User: The target is a bacterial ArsR family DNA-binding transcriptional regulator.

Target sequence: MQSKQAVTILSALAQSSRLAVYRLLIEHAPDGLAASAIAQKLGLANATLSFHLKELSHAGLVASRQEGRFIYYSPVIAAMNDLIGYLTDHCCSQSARGCATGKAGCKPATATKPRSAAASKRRSA

Starting minibinder: SAKAARKLMKKMMIDALENNENDEAKAGEAFKDLFKEAGAGEEGVDDMLDDKAKMSLKDLKEMRDLMVDHIDRLDQ

Folding the sequences together gives this model.
């Protein structure tokens, strides 16, 4: 996952209605919900929901499928797995490097003089 | 380990909101700072800082809960 995609996912979730839609779909995974059910449960106008679902789909967070006369939306769990993996990979890498060198990256109360910062990354497998 | 890294991320998100539970603007900044540190970069985080993506304290708590719950599902 690239940083652009991570930002795209975070930006798609950084709006109250879109976040509510996504959380609702997570609660009903894996089957998801029809668009009409999402609109009813959240009290959203159909046009507003359609726009939110397009934004979430563009970010790769939801997928649609047609079952009979209805289009169902479900969360793409892999997108969240990838986001979490990306964030934890970079966060722990930076934190381990900063903590190992005594840098104030995690709000430690210590003021330590930095040394060469060539410390190895400590995400072990 | 990957599990240890996810536990740390969960703690960082919880602490970001607990440390700022009485100040919506500071809570929002703490969350954005967390994502900047995690390598999302500043270029995209600026859109999260803009007024057009205004997140309430309730919204921030719901985003925390989404991420924490997802991490818990990965680690069960």
């Amino acid at each position: 996952m690239q940083s652009k995609q991570a930002v795209t996912i975070l930006s798609a979730l950084a709006q109250s209605s879109r976040l509510a839609v996504y959380r609702l779909l997570i609660e009903h995974a894996p089957d998801g919900l029809a668009a009409s059910a999402i609109a009813q449960k959240l009290g959203l106008a159909n046009a507003t929901l359609s726009f939110h679902l397009k934004e979430l789909s563009h970010a790769g967070l939801v997928a649609s499928r047609q079952e009979g006369r209805f289009i169902y939306y479900s969360p793409v769990i892999a997108a969240m797995n990838d986001l979490i993996g990306y964030l934890t990979d970079h966060c722990c890498s930076q934190s381990a490097r900063g903590c190992a060198t005594g840098k104030a990256g995690c709000k430690p109360a210590t003021a330590t003089k930095p040394r060469s910062a060539a410390a190895s990354k400590r995400r072990s497998a | 380990s990957a599990k240890a890294a996810r536990k740390l991320m969960k703690k960082m998100m919880i602490d970001a909101l607990e440390n700022n539970e009485n100040d919506e603007a500071k809570a929002g900044e703490a969350f954005k700072d967390l994502f900047k540190e995690a390598g999302a970069g500043e270029e995209g985080v600026d859109d999260m800082l803009d007024d057009k993506a205004k997140m309430s304290l309730k919204d921030l708590k719901e985003m925390r809960d989404l991420m924490v719950d997802h991490i818990d599902r990965l680690d069960q």

Expert: All structures and outcomes here are computed rather than measured, with each effect inferred by comparing predicted interfaces.

User: Taking the starting binder as the template, the claim is that its G39M mutant binds better. Agree or disagree?

Expert: Disagree; predicted binding is about equal. The binder's loop residue G39 makes a backbone hydrogen bond to target Y86. Methionine trades that bond for packing against target A6, V7, L10, Y86 and L87. Elsewhere, binder E42 and M48 gain target S3 and V7 respectively, while binder M63 loses target A14. The gains and losses may cancel, and the template keeps G39.

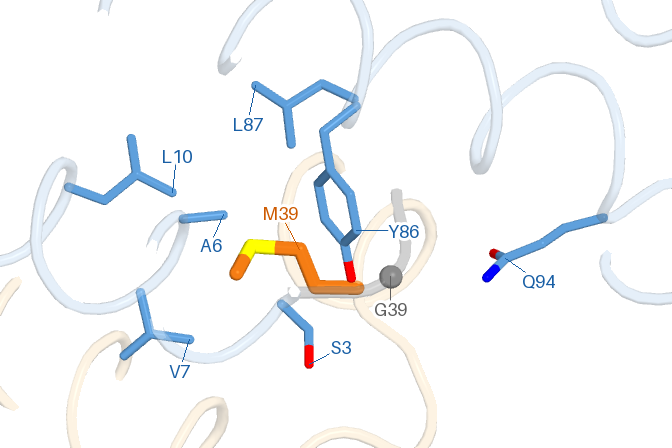
G39M near target S3, A6, V7, L10, Y86 and L87, with the old side chain gray, the new one orange and target residues blue. Throughout, dashed lines are the polar contacts of just the one model drawn; the text follows the consensus of the predictions, so the two can differ.

User: What is the expected affinity change for E43D?

Expert: None to speak of. Neither glutamate nor the shorter aspartate holds a steady contact with the target from this binder loop, and the charge is the same. E43 stays.

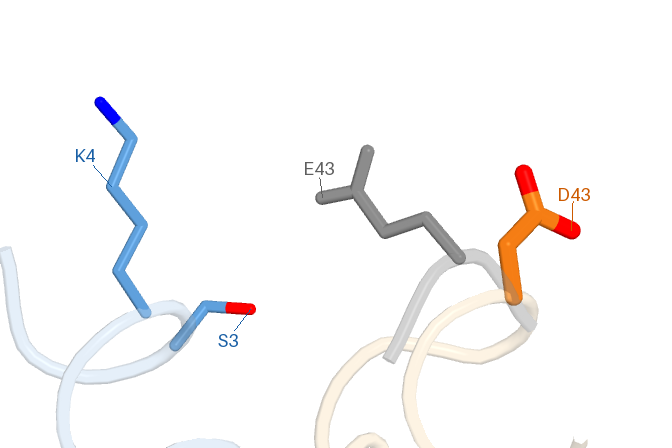
E43D with target S3 and K4.

User: What would you expect from L66A?

Expert: Expect weaker binding, likely. L66, in the binder's fourth helix, nestles against target L13, Y22, R23 and M80, whereas alanine reaches only R23. Binder D69 gains a salt bridge to target R23, and binder M63 loses target A14. The new charge pair apparently cannot replace the lost nonpolar packing, so leucine is retained.

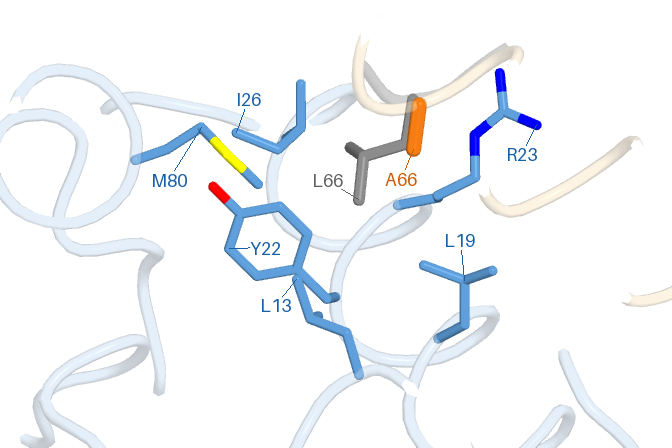
L66A among target L13, Y22, R23 and M80.

User: Does E37S improve recognition of the target?

Expert: No; predicted recognition is unaffected. E37, in the binder's second helix, only grazes target H90, C91 and Q94. Serine rests against target C106, as does binder M12, but these contacts toward the target's tail seem to add little. The template is unchanged.

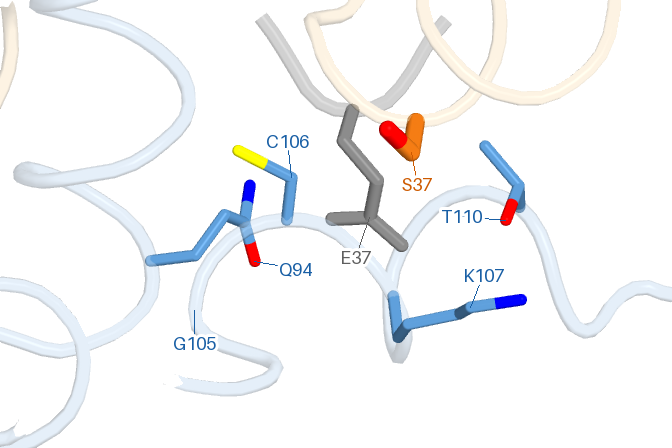
E37S with target Q94 and C106.

User: Would L66N count as an affinity-maturing swap?

Expert: No, it sharply erodes predicted affinity, and the mutant cannot be placed on the target with confidence. Asparagine is close to leucine in size, but brings a polar amide to the largely nonpolar patch around target L13, Y22 and M80. Together with the alanine result, this suggests that the position needs both bulk and hydrophobicity. L66 stays.

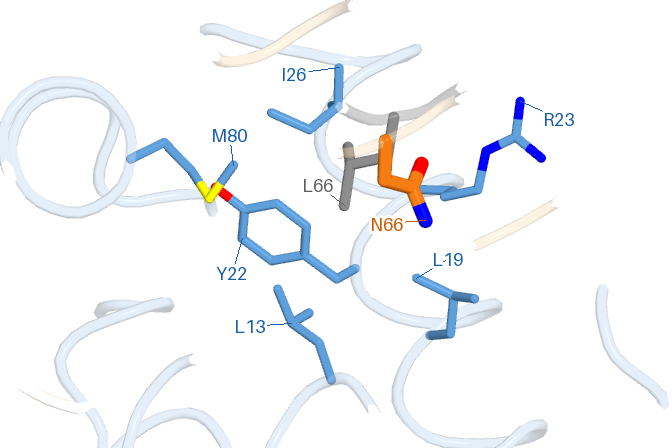
L66N laid onto the template's pose, with target L13, Y22, R23 and M80.

User: Claim: the I71M mutant is a better binder than the template. Agree or disagree?

Expert: Agree, it is predicted to bind better. Both side chains pack against target I84 from the binder's fourth helix, and binder R6 loses its contact with target T88. The contacts alone do not explain the gain, though flexible, unbranched methionine may fit against I84 more comfortably. This mutant becomes the template.

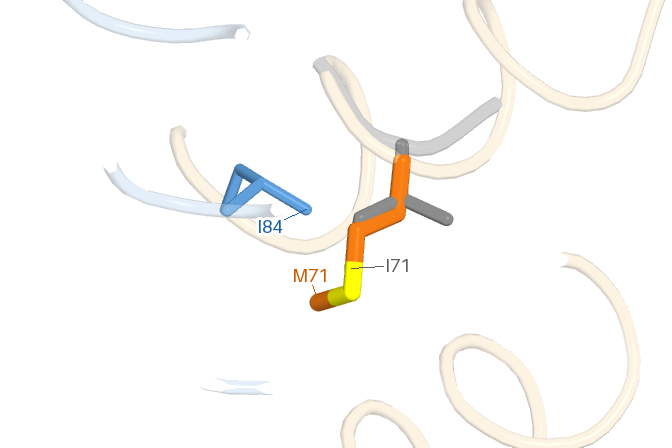
I71M beside target I84.

User: With M71 in place, what affinity change is expected for G39M?

Expert: Essentially none. The binder loop again gives up its backbone hydrogen bond to target Y86, and methionine lies against target A6, V7 and Y86. The binder repositions, and its E42 meets target S3. Added packing again brings no net benefit, so the swap is left out.

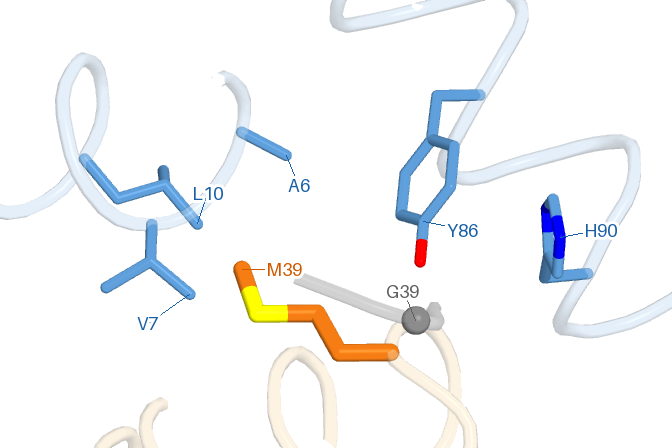
G39M in the M71 template, with target A6, V7, L10 and Y86.

User: What would you expect if A38M were applied?

Expert: Expect roughly unchanged binding. The binder's loop residue A38 already touches target L87, and methionine keeps that contact while extending to target C91. The longer reach seems to offer little, and the template keeps alanine.

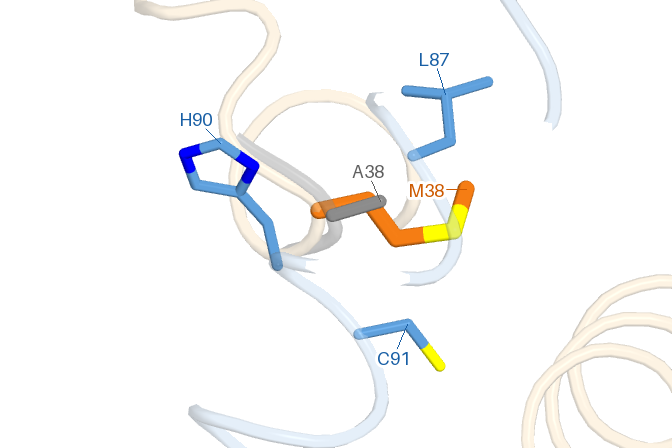
A38M with target L87, H90 and C91.

User: Does M12I confer better recognition?

Expert: No, predicted recognition worsens. From the binder's first helix, either side chain merely brushes target C91, so that contact does not account for the loss. The binder does shift, perhaps because branched isoleucine sits differently in the helix. M12 stays.

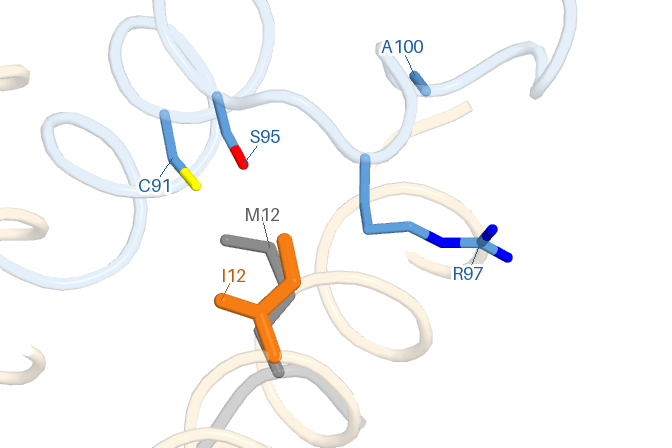
M12I with target C91, S95, R97 and A100.

User: Would L8S mature affinity?

Expert: No, computed affinity stays flat. L8, in the binder's first helix, has only glancing contact with target C91 and T101, and serine just skims target C99. There is probably little packing to lose here. The swap is not carried forward.

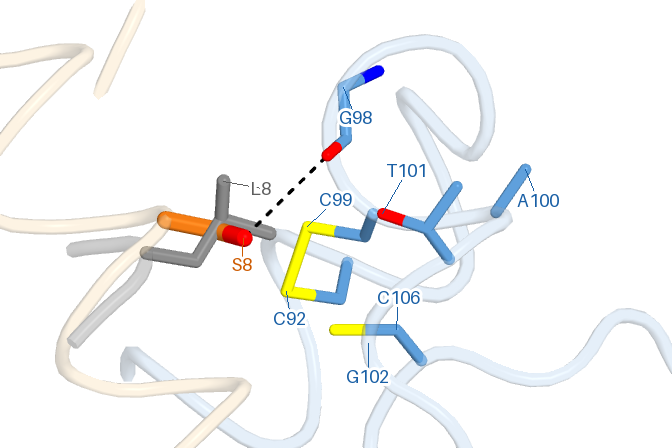
L8S with target C92, C99 and T101.

User: Claim: M67W binds better than the template. Agree or disagree?

Expert: Disagree; it is predicted to bind far worse. M67, in the binder's fourth helix, lies against target I84, and with tryptophan no reliable bound arrangement emerges. The large, rigid ring may not fit a space that accommodates flexible methionine. The template keeps M67.

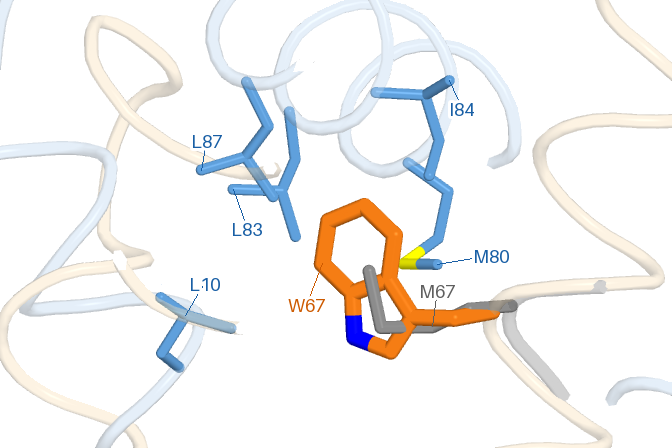
M67W laid onto the template's pose, with target L10, M80, L83, I84 and L87.

User: What is the expected affinity change for R6P?

Expert: A large decrease. R6, in the binder's first helix, packs against target I84, while proline touches target T88 instead. Proline lacks both arginine's long carbon stretch and the backbone NH used in helical hydrogen bonding, so lost packing and a distorted helix could each contribute. R6 stays.

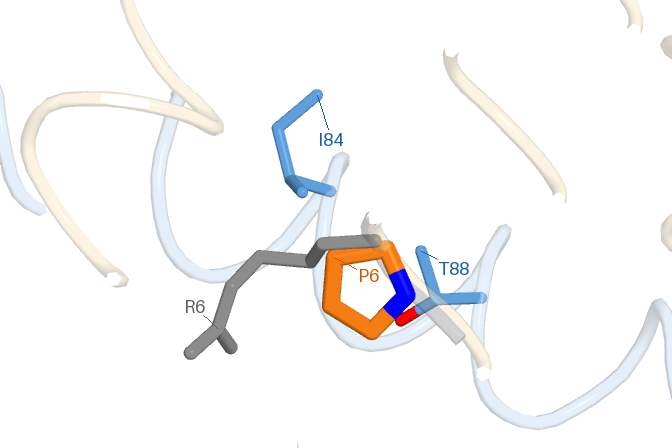
R6P with target I84 and T88.

User: How would you expect L8W to fare against the target?

Expert: Expect about the same binding. Tryptophan turns leucine's faint touch on target C91 into fuller packing, to no evident advantage. Since serine is also tolerated, this binder position looks peripheral. The template keeps L8.

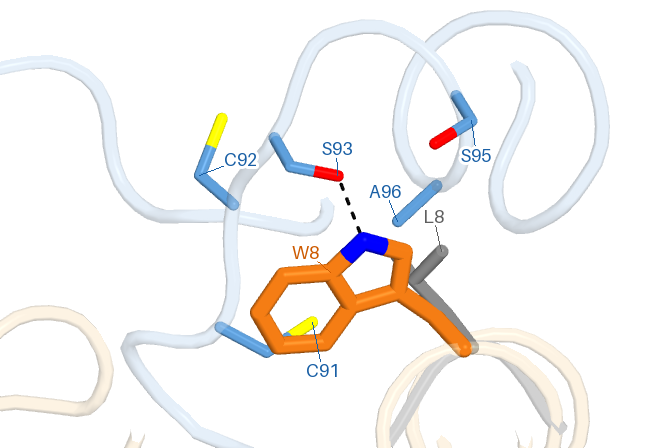
L8W near target C91, C92 and S95, with the template laid onto the mutant's pose.

User: Does R6G improve recognition?

Expert: No, predicted recognition is far worse, and the binder's placement becomes uncertain. Glycine has no side chain to lay against target I84 and, like proline, is a poor helix former. Either explanation fits both mutants, so they cannot be told apart. Arginine is retained.

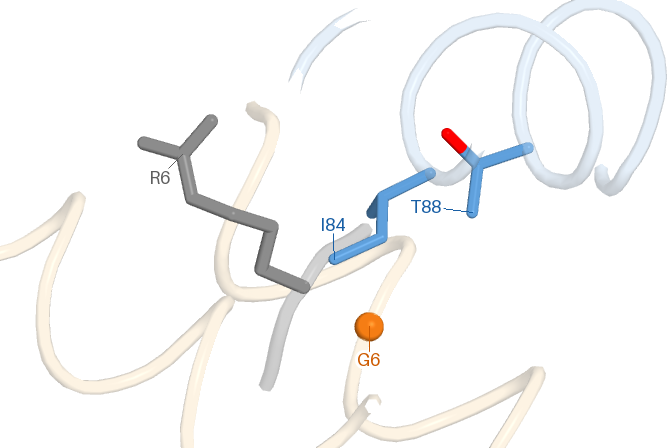
R6G with target I84 and T88.

User: Would K52I be considered affinity-maturing?

Expert: Yes, predicted affinity rises greatly. K52, in the binder's third helix, has no stable target contact, and isoleucine only grazes target A14. However, the binder settles differently: its E42 hydrogen-bonds to target S3 and packs against target S3 and K4, while its A38 leaves target L87. The benefit may come from this reseating more than from isoleucine's own contact. The template now carries I71M and K52I.

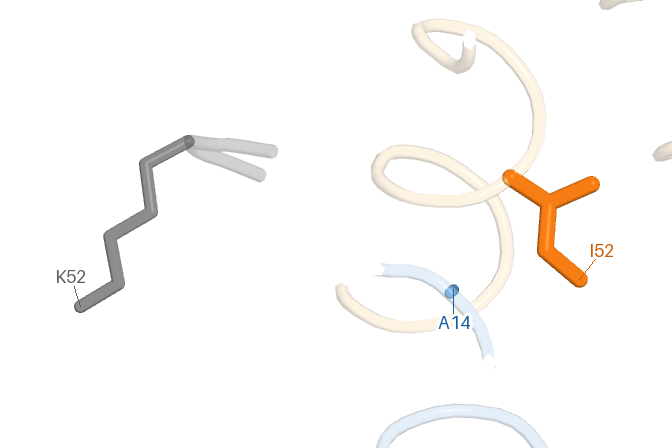
K52I near target A14, with the preceding template laid onto the mutant's pose.

User: Claim: M12E improves on this template. Agree or disagree?

Expert: Disagree; modelled binding is about equal. Binder M12 has no steady target partner in this template, and glutamate scarcely reaches target T110. Binder E42 loses its hydrogen bond to target S3, which suggests that this bond alone is not decisive. The swap is set aside.

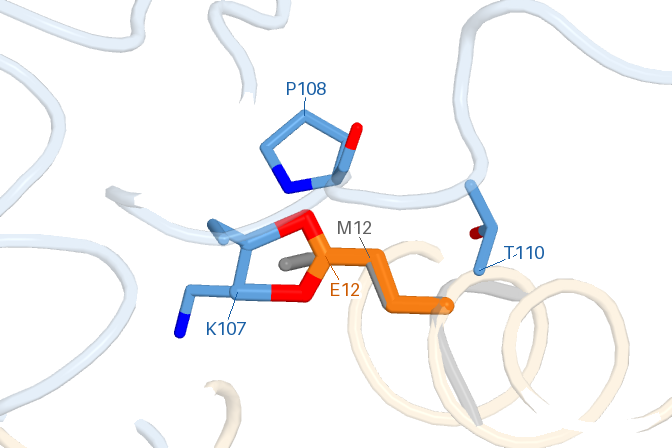
M12E near target K107, P108 and T110, with the template laid onto the mutant's pose.

User: What affinity change is expected for F35Q?

Expert: A steep drop. F35, in the binder's second helix, presses against target L10 and L87. Glutamine holds no lasting contact, and the binder moves. The leucines presumably favor a broad hydrophobic ring over a polar amide, so F35 stays.

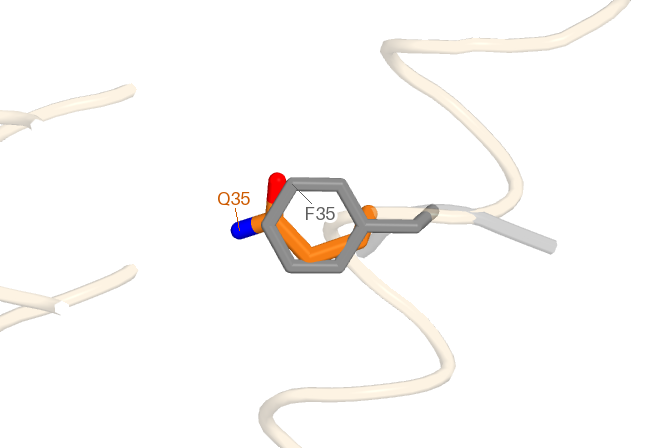
F35Q with the template laid onto the mutant's pose and no target residue near enough to draw.

User: What would you expect from V45W?

Expert: Expect little change in binding. V45, in the binder's third helix, touches target V7. Tryptophan spreads across target A6, V7, L10 and Y86 and hydrogen-bonds to target S3. As the pose adjusts, binder M63 gains target A14, but binder E42 loses its bond to target S3 and its packing with target K4. These changes may offset each other, and valine stays.

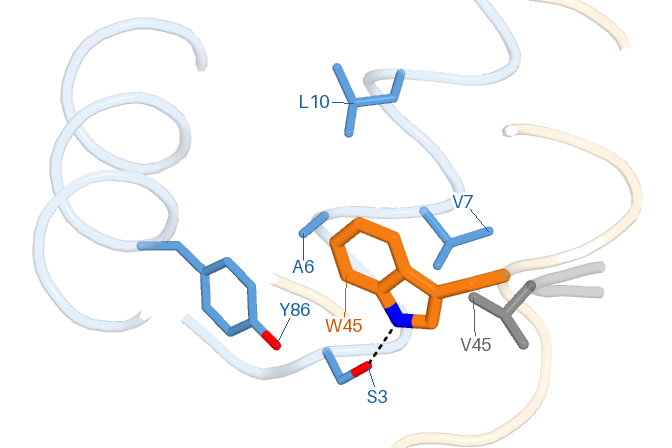
V45W with target S3, A6, V7, L10 and Y86.

User: Does E62I confer improved recognition?

Expert: No; predicted recognition holds level. E62, in the binder's fourth helix, rests against target R23, and isoleucine adds target L19. In the shifted pose, binder D59 also meets L19, binder M67 meets target I84, and binder L66 exchanges target M80 for I26. A negative charge seems unnecessary here, but the template keeps E62.

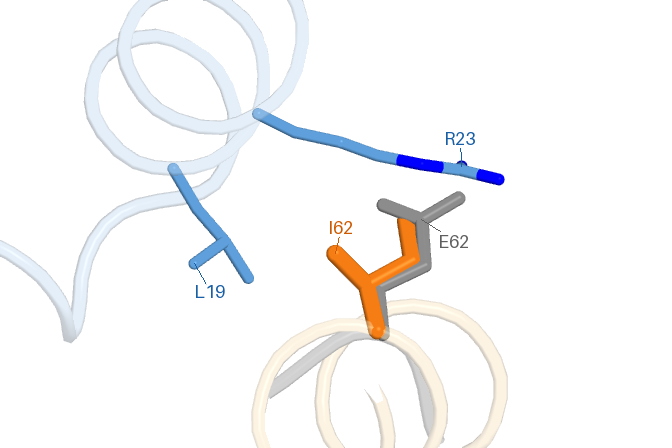
E62I near target L19 and R23, with the template laid onto the mutant's pose.

User: Which design is best overall, and what does this target want from a binder?

Expert: The best carries I71M and K52I. It is predicted to bind far better than the start, with a confidently modelled interface.

Its sequence: SAKAARKLMKKMMIDALENNENDEAKAGEAFKDLFKEAGAGEEGVDDMLDDIAKMSLKDLKEMRDLMVDHMDRLDQ

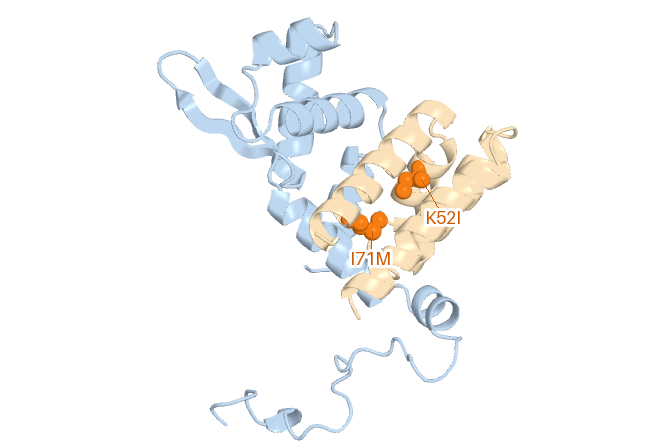
The whole final complex, with the target pale blue, the binder pale orange and the swapped side chains I52 and M71 as orange spheres.

The predictions favor well-fitted hydrophobic side chains against the target's helices: an aromatic at binder position 35 for target L10 and L87, leucine at 66 for target L13, Y22 and M80, and flexible methionines at 67 and 71 near target I84. They also favor a long, helix-compatible residue such as arginine at binder position 6, and isoleucine over lysine at 52, near target A14. Binder E42, D59 and H70 add hydrogen bonds to target S3, S16 and N81 respectively, though no swap isolates their value.

The predictions argue against shrinking binder L66, making 35 or 66 polar, putting tryptophan at 67, placing proline or glycine at 6, or using isoleucine at 12. Extra contacts from binder positions 8, 38, 39, 45 and 62 leave predicted binding level, so touching more of this target is not enough by itself.